# Shaping a minibinder against a glycine cleavage H protein

The target is a probable glycine cleavage system H protein from a Candidatus Lokiarchaeota archaeon, and the binder is a 65-residue minibinder.

Target sequence: MLKVGEIEIPDDLKYSAKHQWAKVEGANIRIGITDFAKKQLKEIVFVEFISQVGDSIDASSDEPIATIESTKAVGEVFTPVSGEIVEINTSLEDDPDANLSDPYGNGWIFLIKPSSKDTDMGNLLDAAAYAEVVKKEL

Starting design: NEEEEVTEEDLEELYEFFKKLLKLIRKAKSEGDDELYAIYKAIFKYYKEIFRRRAEQLGYKRLRF

Co-folded model of the target and the binder:
């Protein structure tokens, strides 16, 4: 577990500069937003899934796949990897703030069947490189 | 409604309402009451749009993740 101040950054995940995380789980990739992103949003009011199970999503797209509405900001979520959505974390509809307060566990957002797994994962940052992104944005 | 005044207190009241509604949604789900669950989800969806409009009127930041 790396830390930048109070921001937690697990060693075993991959990250984007947009503060998404990705975890390889067999043939699939699980994604969510980082602890840094959650702390920028503060208290979460609701999550809306724009993309649905069965939809194809593209890591180069400028269309959000979900939004996270907070008491202070609106978060637009984009995907770090391309593929087909195979599962959505519906607990975020029922208890968004509590689940997103555990951003790397209960706060996951999509499970994706990747279309370009090695390429997309190879473009992502390890924990140390992501920690440098966080340091610059503090 | 060009003169409608929106405050952070209005959004906090809506947020407290959502928290109560989420508890009802979780209860209906845990009890297997599909009809009541669907009713609460529809109410939640209606007020999400109101919250979004109010947040926009207050100029909430848009963060991109």
């Amino acid at each position: 577990m790396l830390k930048v101040g109070e921001i937690e950054i697990p060693d075993d995940l991959k990250y984007s500069a947009k503060h998404q995380w990705a975890k390889v789980e067999g043939a699939n990739i699980r994604i969510g937003i980082t602890d840094f992103a959650k702390k920028q949003l503060k208290e979460i009011v609701f999550v809306e899934f724009i993309s649905q199970v069965g939809d194809s999503i593209d890591a180069s797209s400028d269309e959000p796949i979900a939004t996270i509405e907070s008491t202070k900001a609106v978060g637009e979520v984009f995907t770090p990897v391309s593929g087909e959505i195979v599962e959505i974390n519906t607990s975020l509809e029922d208890d968004p703030d509590a689940n997103l307060s555990d951003p790397y566990g209960n706060g996951w957002i999509f499970l994706i069947k990747p279309s370009s797994k090695d390429t997309d994962m190879g473009n992502l940052l390890d924990a140390a490189a992501y920690a440098e992104v966080v340091k610059k944005e503090l | 409604n060009e003169e409608e005044e929106v405050t952070e207190e209005d959004l906090e009241e809506l947020y407290e309402f959502f928290k109560k509604l989420l508890k009802l949604i979780r209860k209906a789900k845990s009890e297997g009451d599909d009809e009541l669950y669907a009713i609460y989800k529809a109410i939640f969806k209606y007020y999400k749009e109101i919250f979004r409009r109010r947040a926009e009127q207050l100029g909430y930041k848009r963060l991109r993740f």

Nothing here is measured; every structure and outcome is a prediction.

The starting design meets the target with two helices and a terminal strand. Its helices set F18, F44 and F51 against target F46, while R26, K29 and K41 pair with the acidic target stretch E93 to D95. Its strand makes backbone hydrogen bonds to target V74, E76 and F78, and ends with F65 among target H19, I33, A37 and L41. Each variant is made from, and compared with, the running best.

## 1. K48M + R62N

Variant K48M + R62N gives a predicted loss of affinity. Binder K48, in helix 2, lies against target F46, and R62, in the strand, forms a salt bridge with target E76. Both positive charges go, which may suit this acidic surface poorly, but the variant has no reliable model to check.

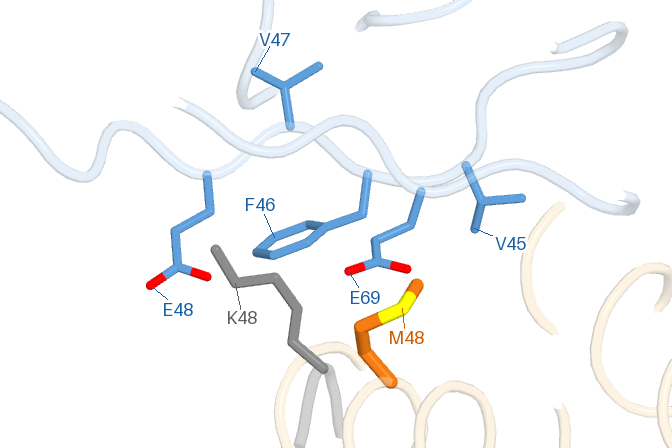
K48M near target F46 and E48, with the old side chain gray, the new one orange and target residues blue. Dashes in these pictures mark polar contacts in a single prediction; the discussion ignores those that don't recur across predictions.

## 2. R26K + F44I

After R26K + F44I, the binder is expected to bind as before. Lysine keeps the helix 1 salt bridge to target D95 but gives up arginine's contacts with target D94. Isoleucine no longer reaches target F46. These lost contacts seem dispensable, and the starting design stays.

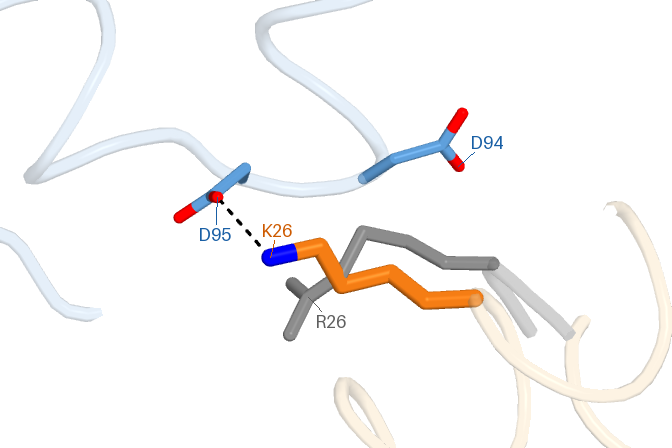
R26K beside target D94 and D95.

## 3. K61P + F65L

Evaluated next is K61P + F65L, predicted to bind more strongly than the running best. Proline, just before the strand, keeps the backbone bond to target V74, adds contact with target A73 and may stiffen the loop. Leucine fills much the same hydrophobic pocket as phenylalanine, without touching target G75. Both edits are carried forward.

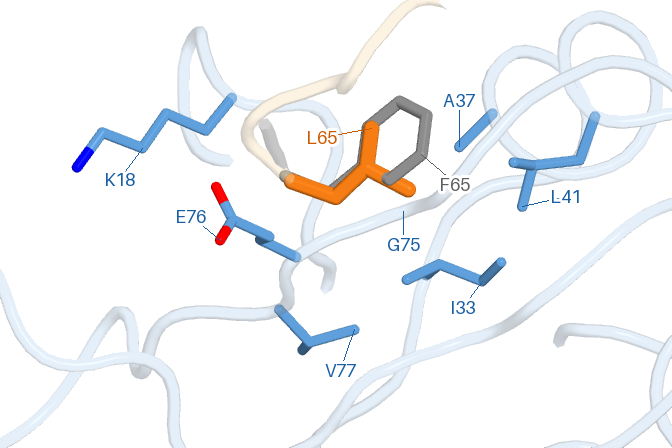
F65L among target I33, A37, L41 and G75.

## 4. R26V + F51Y + R62L + L65K

When R26V + F51Y + R62L + L65K is applied, predicted binding weakens sharply. The binder loses its salt bridge partners for target D95 and E76, gains a hydroxyl where F51 meets target V45 and F46, and has a charge in place of its pocket leucine. Any of these could hurt, and no placement is modelled with confidence.

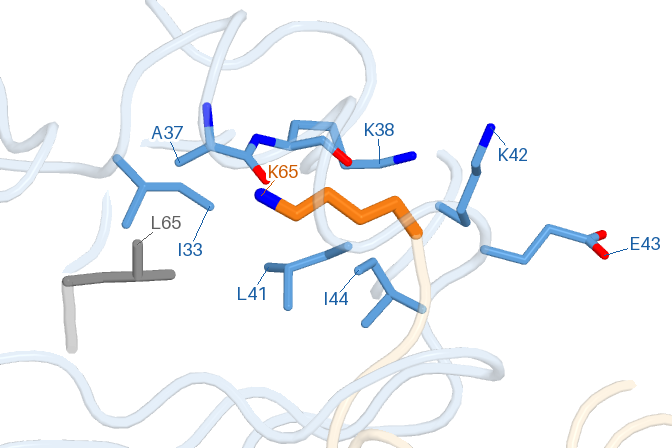
L65K, laid onto the earlier design's pose, near target I33, A37 and L41.

## 5. Y15K + L22F

Carrying Y15K + L22F, the binder is predicted to be much stronger than the running best. Both sit in helix 1. Lysine keeps tyrosine's contacts with target E43, V45 and T71, and trades the hydrogen bond to E43 for a salt bridge. Phenylalanine still touches target D94 and P96 but also reaches F46. Charge pairing and fuller aromatic packing may both contribute, and both edits are kept.

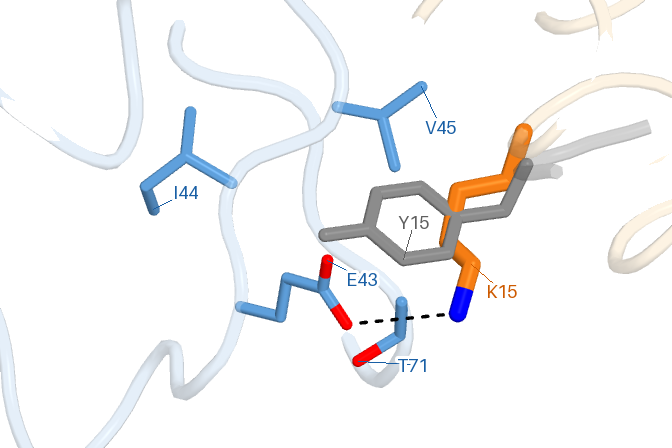
Y15K beside target E43, V45 and T71.

## 6. P61Y + L63Y

Variant P61Y + L63Y brings a large predicted drop in affinity. The backbone bonds survive, but Y61 lacks proline's contact with target A73, while Y63 extends to target Q40. Binder R26 also lets go of target D94. A looser loop or a poorly accommodated hydroxyl could be responsible, though the contacts do not settle it.

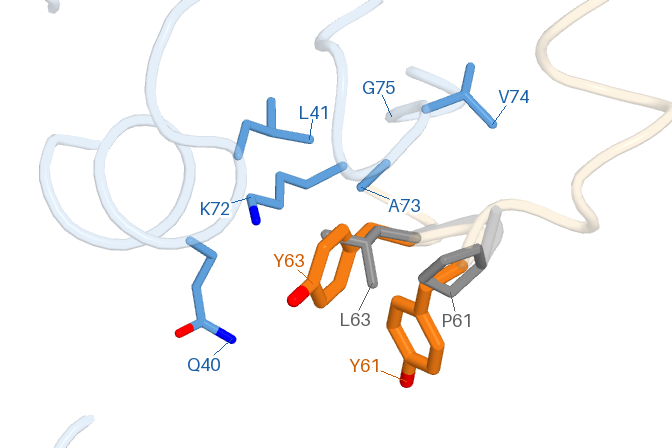
P61Y + L63Y near target Q40, L41, A73 and V74.

## 7. L63N + L65A

After L63N + L65A, the binder is predicted to bind far more loosely. In the running best, L63 covers target L41 and A73, and L65 fills the neighboring pocket. A polar amide and a lone methyl group presumably anchor the strand poorly, although the variant's position on the target is uncertain.

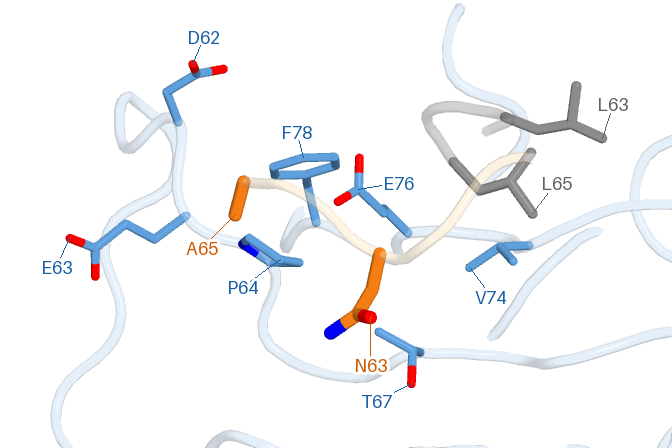
L63N + L65A, laid onto the earlier design's pose, near target V74, E76 and F78.

## 8. R26M + R62K

With R26M + R62K, the binder is expected to bind much more weakly than the running best. Methionine touches target D94 but loses the hydrogen bond there and the salt bridge to D95. Lysine only grazes target V74 and E76, where arginine rests on both and pairs with E76. Charge alone may therefore be insufficient at binder position 62.

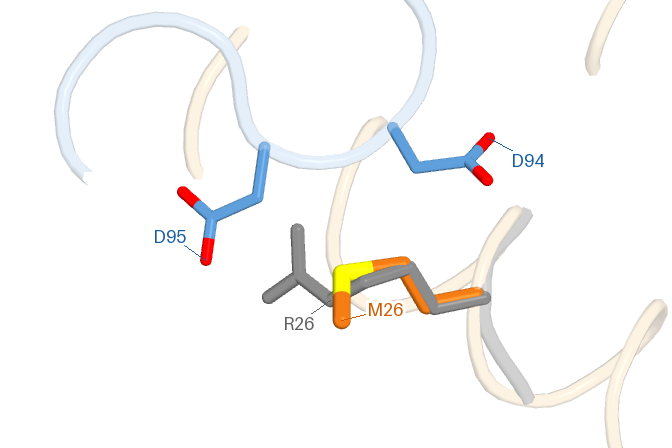
R26M beside target D94 and D95.

## 9. I25D + R26Y

When I25D + R26Y is applied, predicted binding stays about level. Aspartate brings a like charge near target D94, tyrosine keeps only packing against D94, and the salt bridges from binder positions 26 and 29 vanish. The contacts do not explain this tolerance, but it casts suspicion on R62K in variant 8. Neither edit is kept.

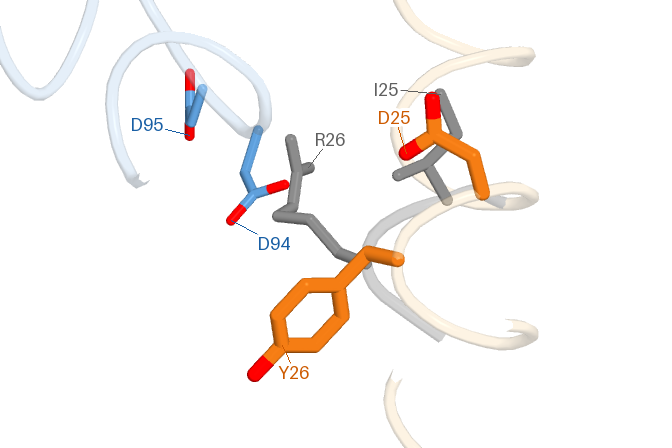
I25D + R26Y beside target D94 and D95.

## 10. E3N + K41R + A55M + Y60K

Carrying E3N + K41R + A55M + Y60K, the binder is predicted to bind more tightly than the running best. Methionine reaches from helix 2 to target S70, T71 and A73, where alanine makes no steady contact. Lysine keeps the loop's hydrogen bond to the target T71 backbone but sheds tyrosine's packing, so methionine may be taking over that surface. Binder N3 stays clear of the target, and R41 hardly meets target E93. All four edits are carried forward.

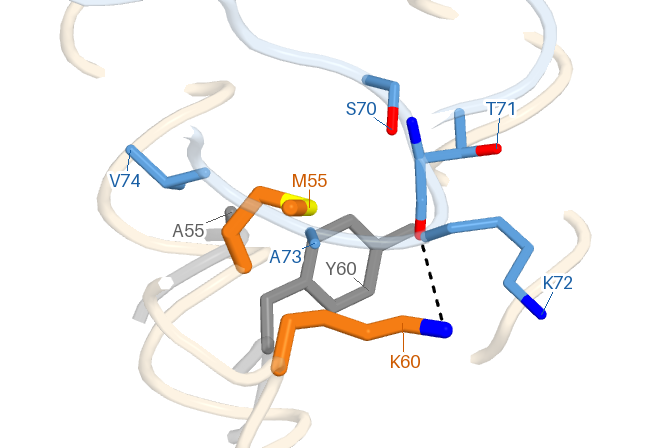
A55M + Y60K along target S70 to V74.

## 11. M55A + K60Y

Variant M55A + K60Y lowers predicted affinity. Tyrosine regains target T71, K72 and A73, but methionine's contacts disappear, and binder L11 and F51 leave T71. Since binder N3 and R41 remain, this reversal supports M55 and K60 as a pair, without separating them.

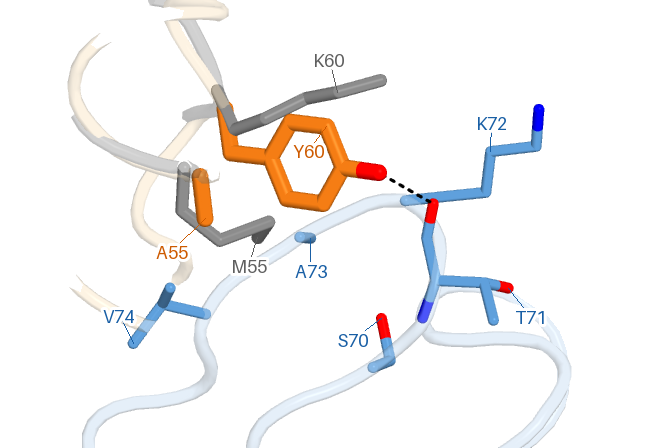
M55A + K60Y along target S70 to V74.

## 12. L11V + F44M + K60R + L63F

After L11V + F44M + K60R + L63F, computed affinity is about unchanged. Valine still touches target T71, while methionine leaves target F46. Arginine keeps the T71 hydrogen bond but approaches the like-charged target K72. Phenylalanine adds target Q40 and L41, so an aromatic ring seems to fit at binder position 63. Gains and losses may cancel, and the running best stands.

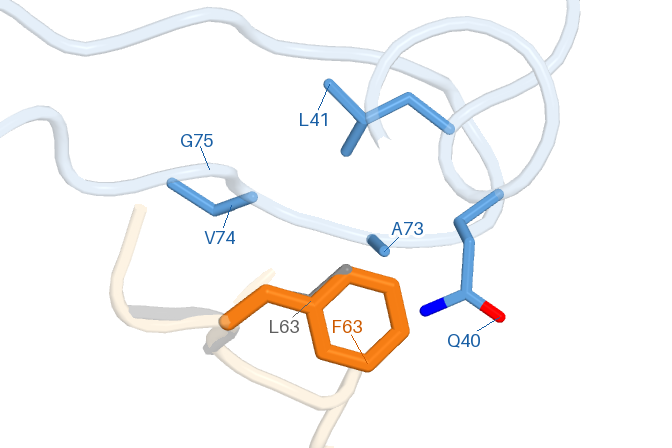
L63F near target Q40, L41 and A73.

## 13. L21V + K29R

Evaluated in turn, L21V + K29R is predicted to match the running best. Binder position 21 has no lasting target contact with either residue, and arginine preserves lysine's salt bridge to target D94. Both swaps are conservative, and neither is kept.

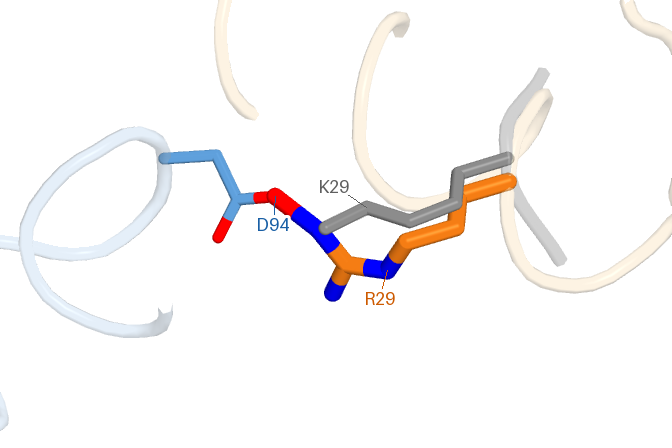
K29R beside target D94.

## 14. E12R + F18Y + I25L + R62E

When E12R + F18Y + I25L + R62E is applied, the binder's grip is expected to weaken greatly. Binder position 12 loses its hydrogen bond to target T71, Y18 keeps target V45 and F46, and L25 stays peripheral. Glutamate turns the salt bridge with target E76 into a like-charge encounter, a plausible culprit that is not isolated here.

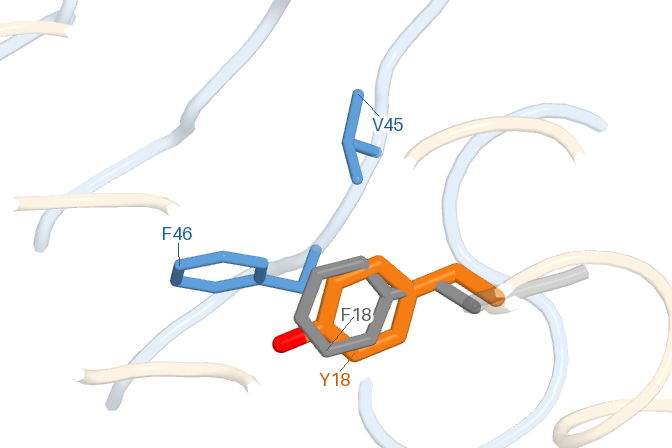
F18Y against target V45 and F46.

## 15. E12K + L65F

Carrying E12K + L65F, the binder is about equal in predicted strength to the running best, which stays. The hydrogen bond from binder E12 to target T71 goes again, apparently at little cost. Phenylalanine refills the pocket and also touches target L41. Either hydrophobic residue seems to serve, hinting that proline matters more in variant 3.

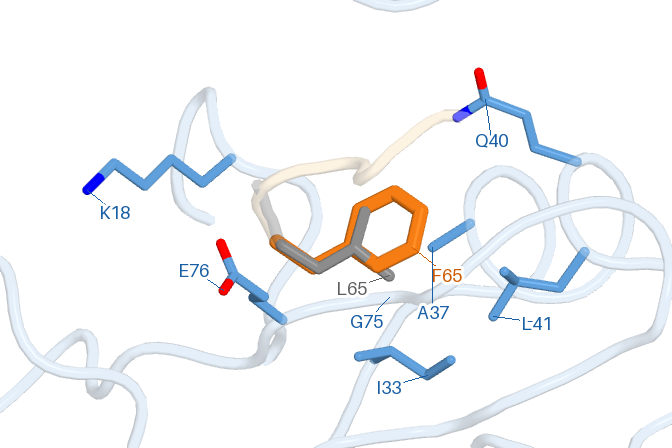
L65F among target I33, A37, L41 and G75.

## 16. I25R + R41Y + K48Y + R64M

Variant I25R + R41Y + K48Y + R64M causes a steep predicted loss. Binder R25 gains bonds to target E93 and D94, Y41 makes no steady contact, and M64 keeps target F78 but loses the salt bridge to target D62. Binder Y48 touches target F46 and E69, while binder F18, F22 and F51 all lose F46. The new ring may disrupt that aromatic cluster, outweighing the added polar bonds.

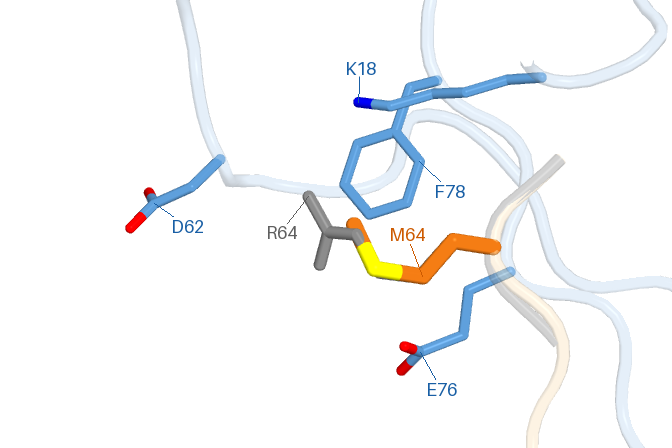
R64M near target K18, D62, E76 and F78.

## What this target wants

The overall best is variant 10, predicted to bind far more strongly than the start. It carries E3N + Y15K + L22F + K41R + A55M + Y60K + K61P + F65L.

Final design: NENEEVTEEDLEELKEFFKKLFKLIRKAKSEGDDELYAIYRAIFKYYKEIFRRRMEQLGKPRLRL

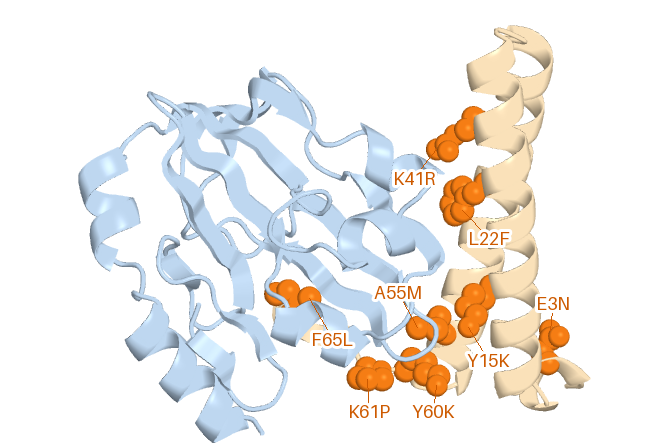
The whole final complex, with the target pale blue, the binder pale orange and side chains that differ from the start as orange spheres.

The predictions favor aromatic binder residues at 18, 22 and 51 around target F46, with K15 facing target E43. They favor M55 together with K60 at the target's S70 to A73 segment, then P61 leading into a strand paired with the target's backbone. That strand does best with leucine or phenylalanine at 63 and 65, and arginine at 62 opposite target E76. Every variant replacing R62 fares worse, though always alongside other edits.

Binder positions 26, 29 and 44 appear more forgiving. The models argue against small or polar residues at the strand's hydrophobic anchors, a negative charge facing target E76, and changes that pull the binder's aromatic rings off target F46.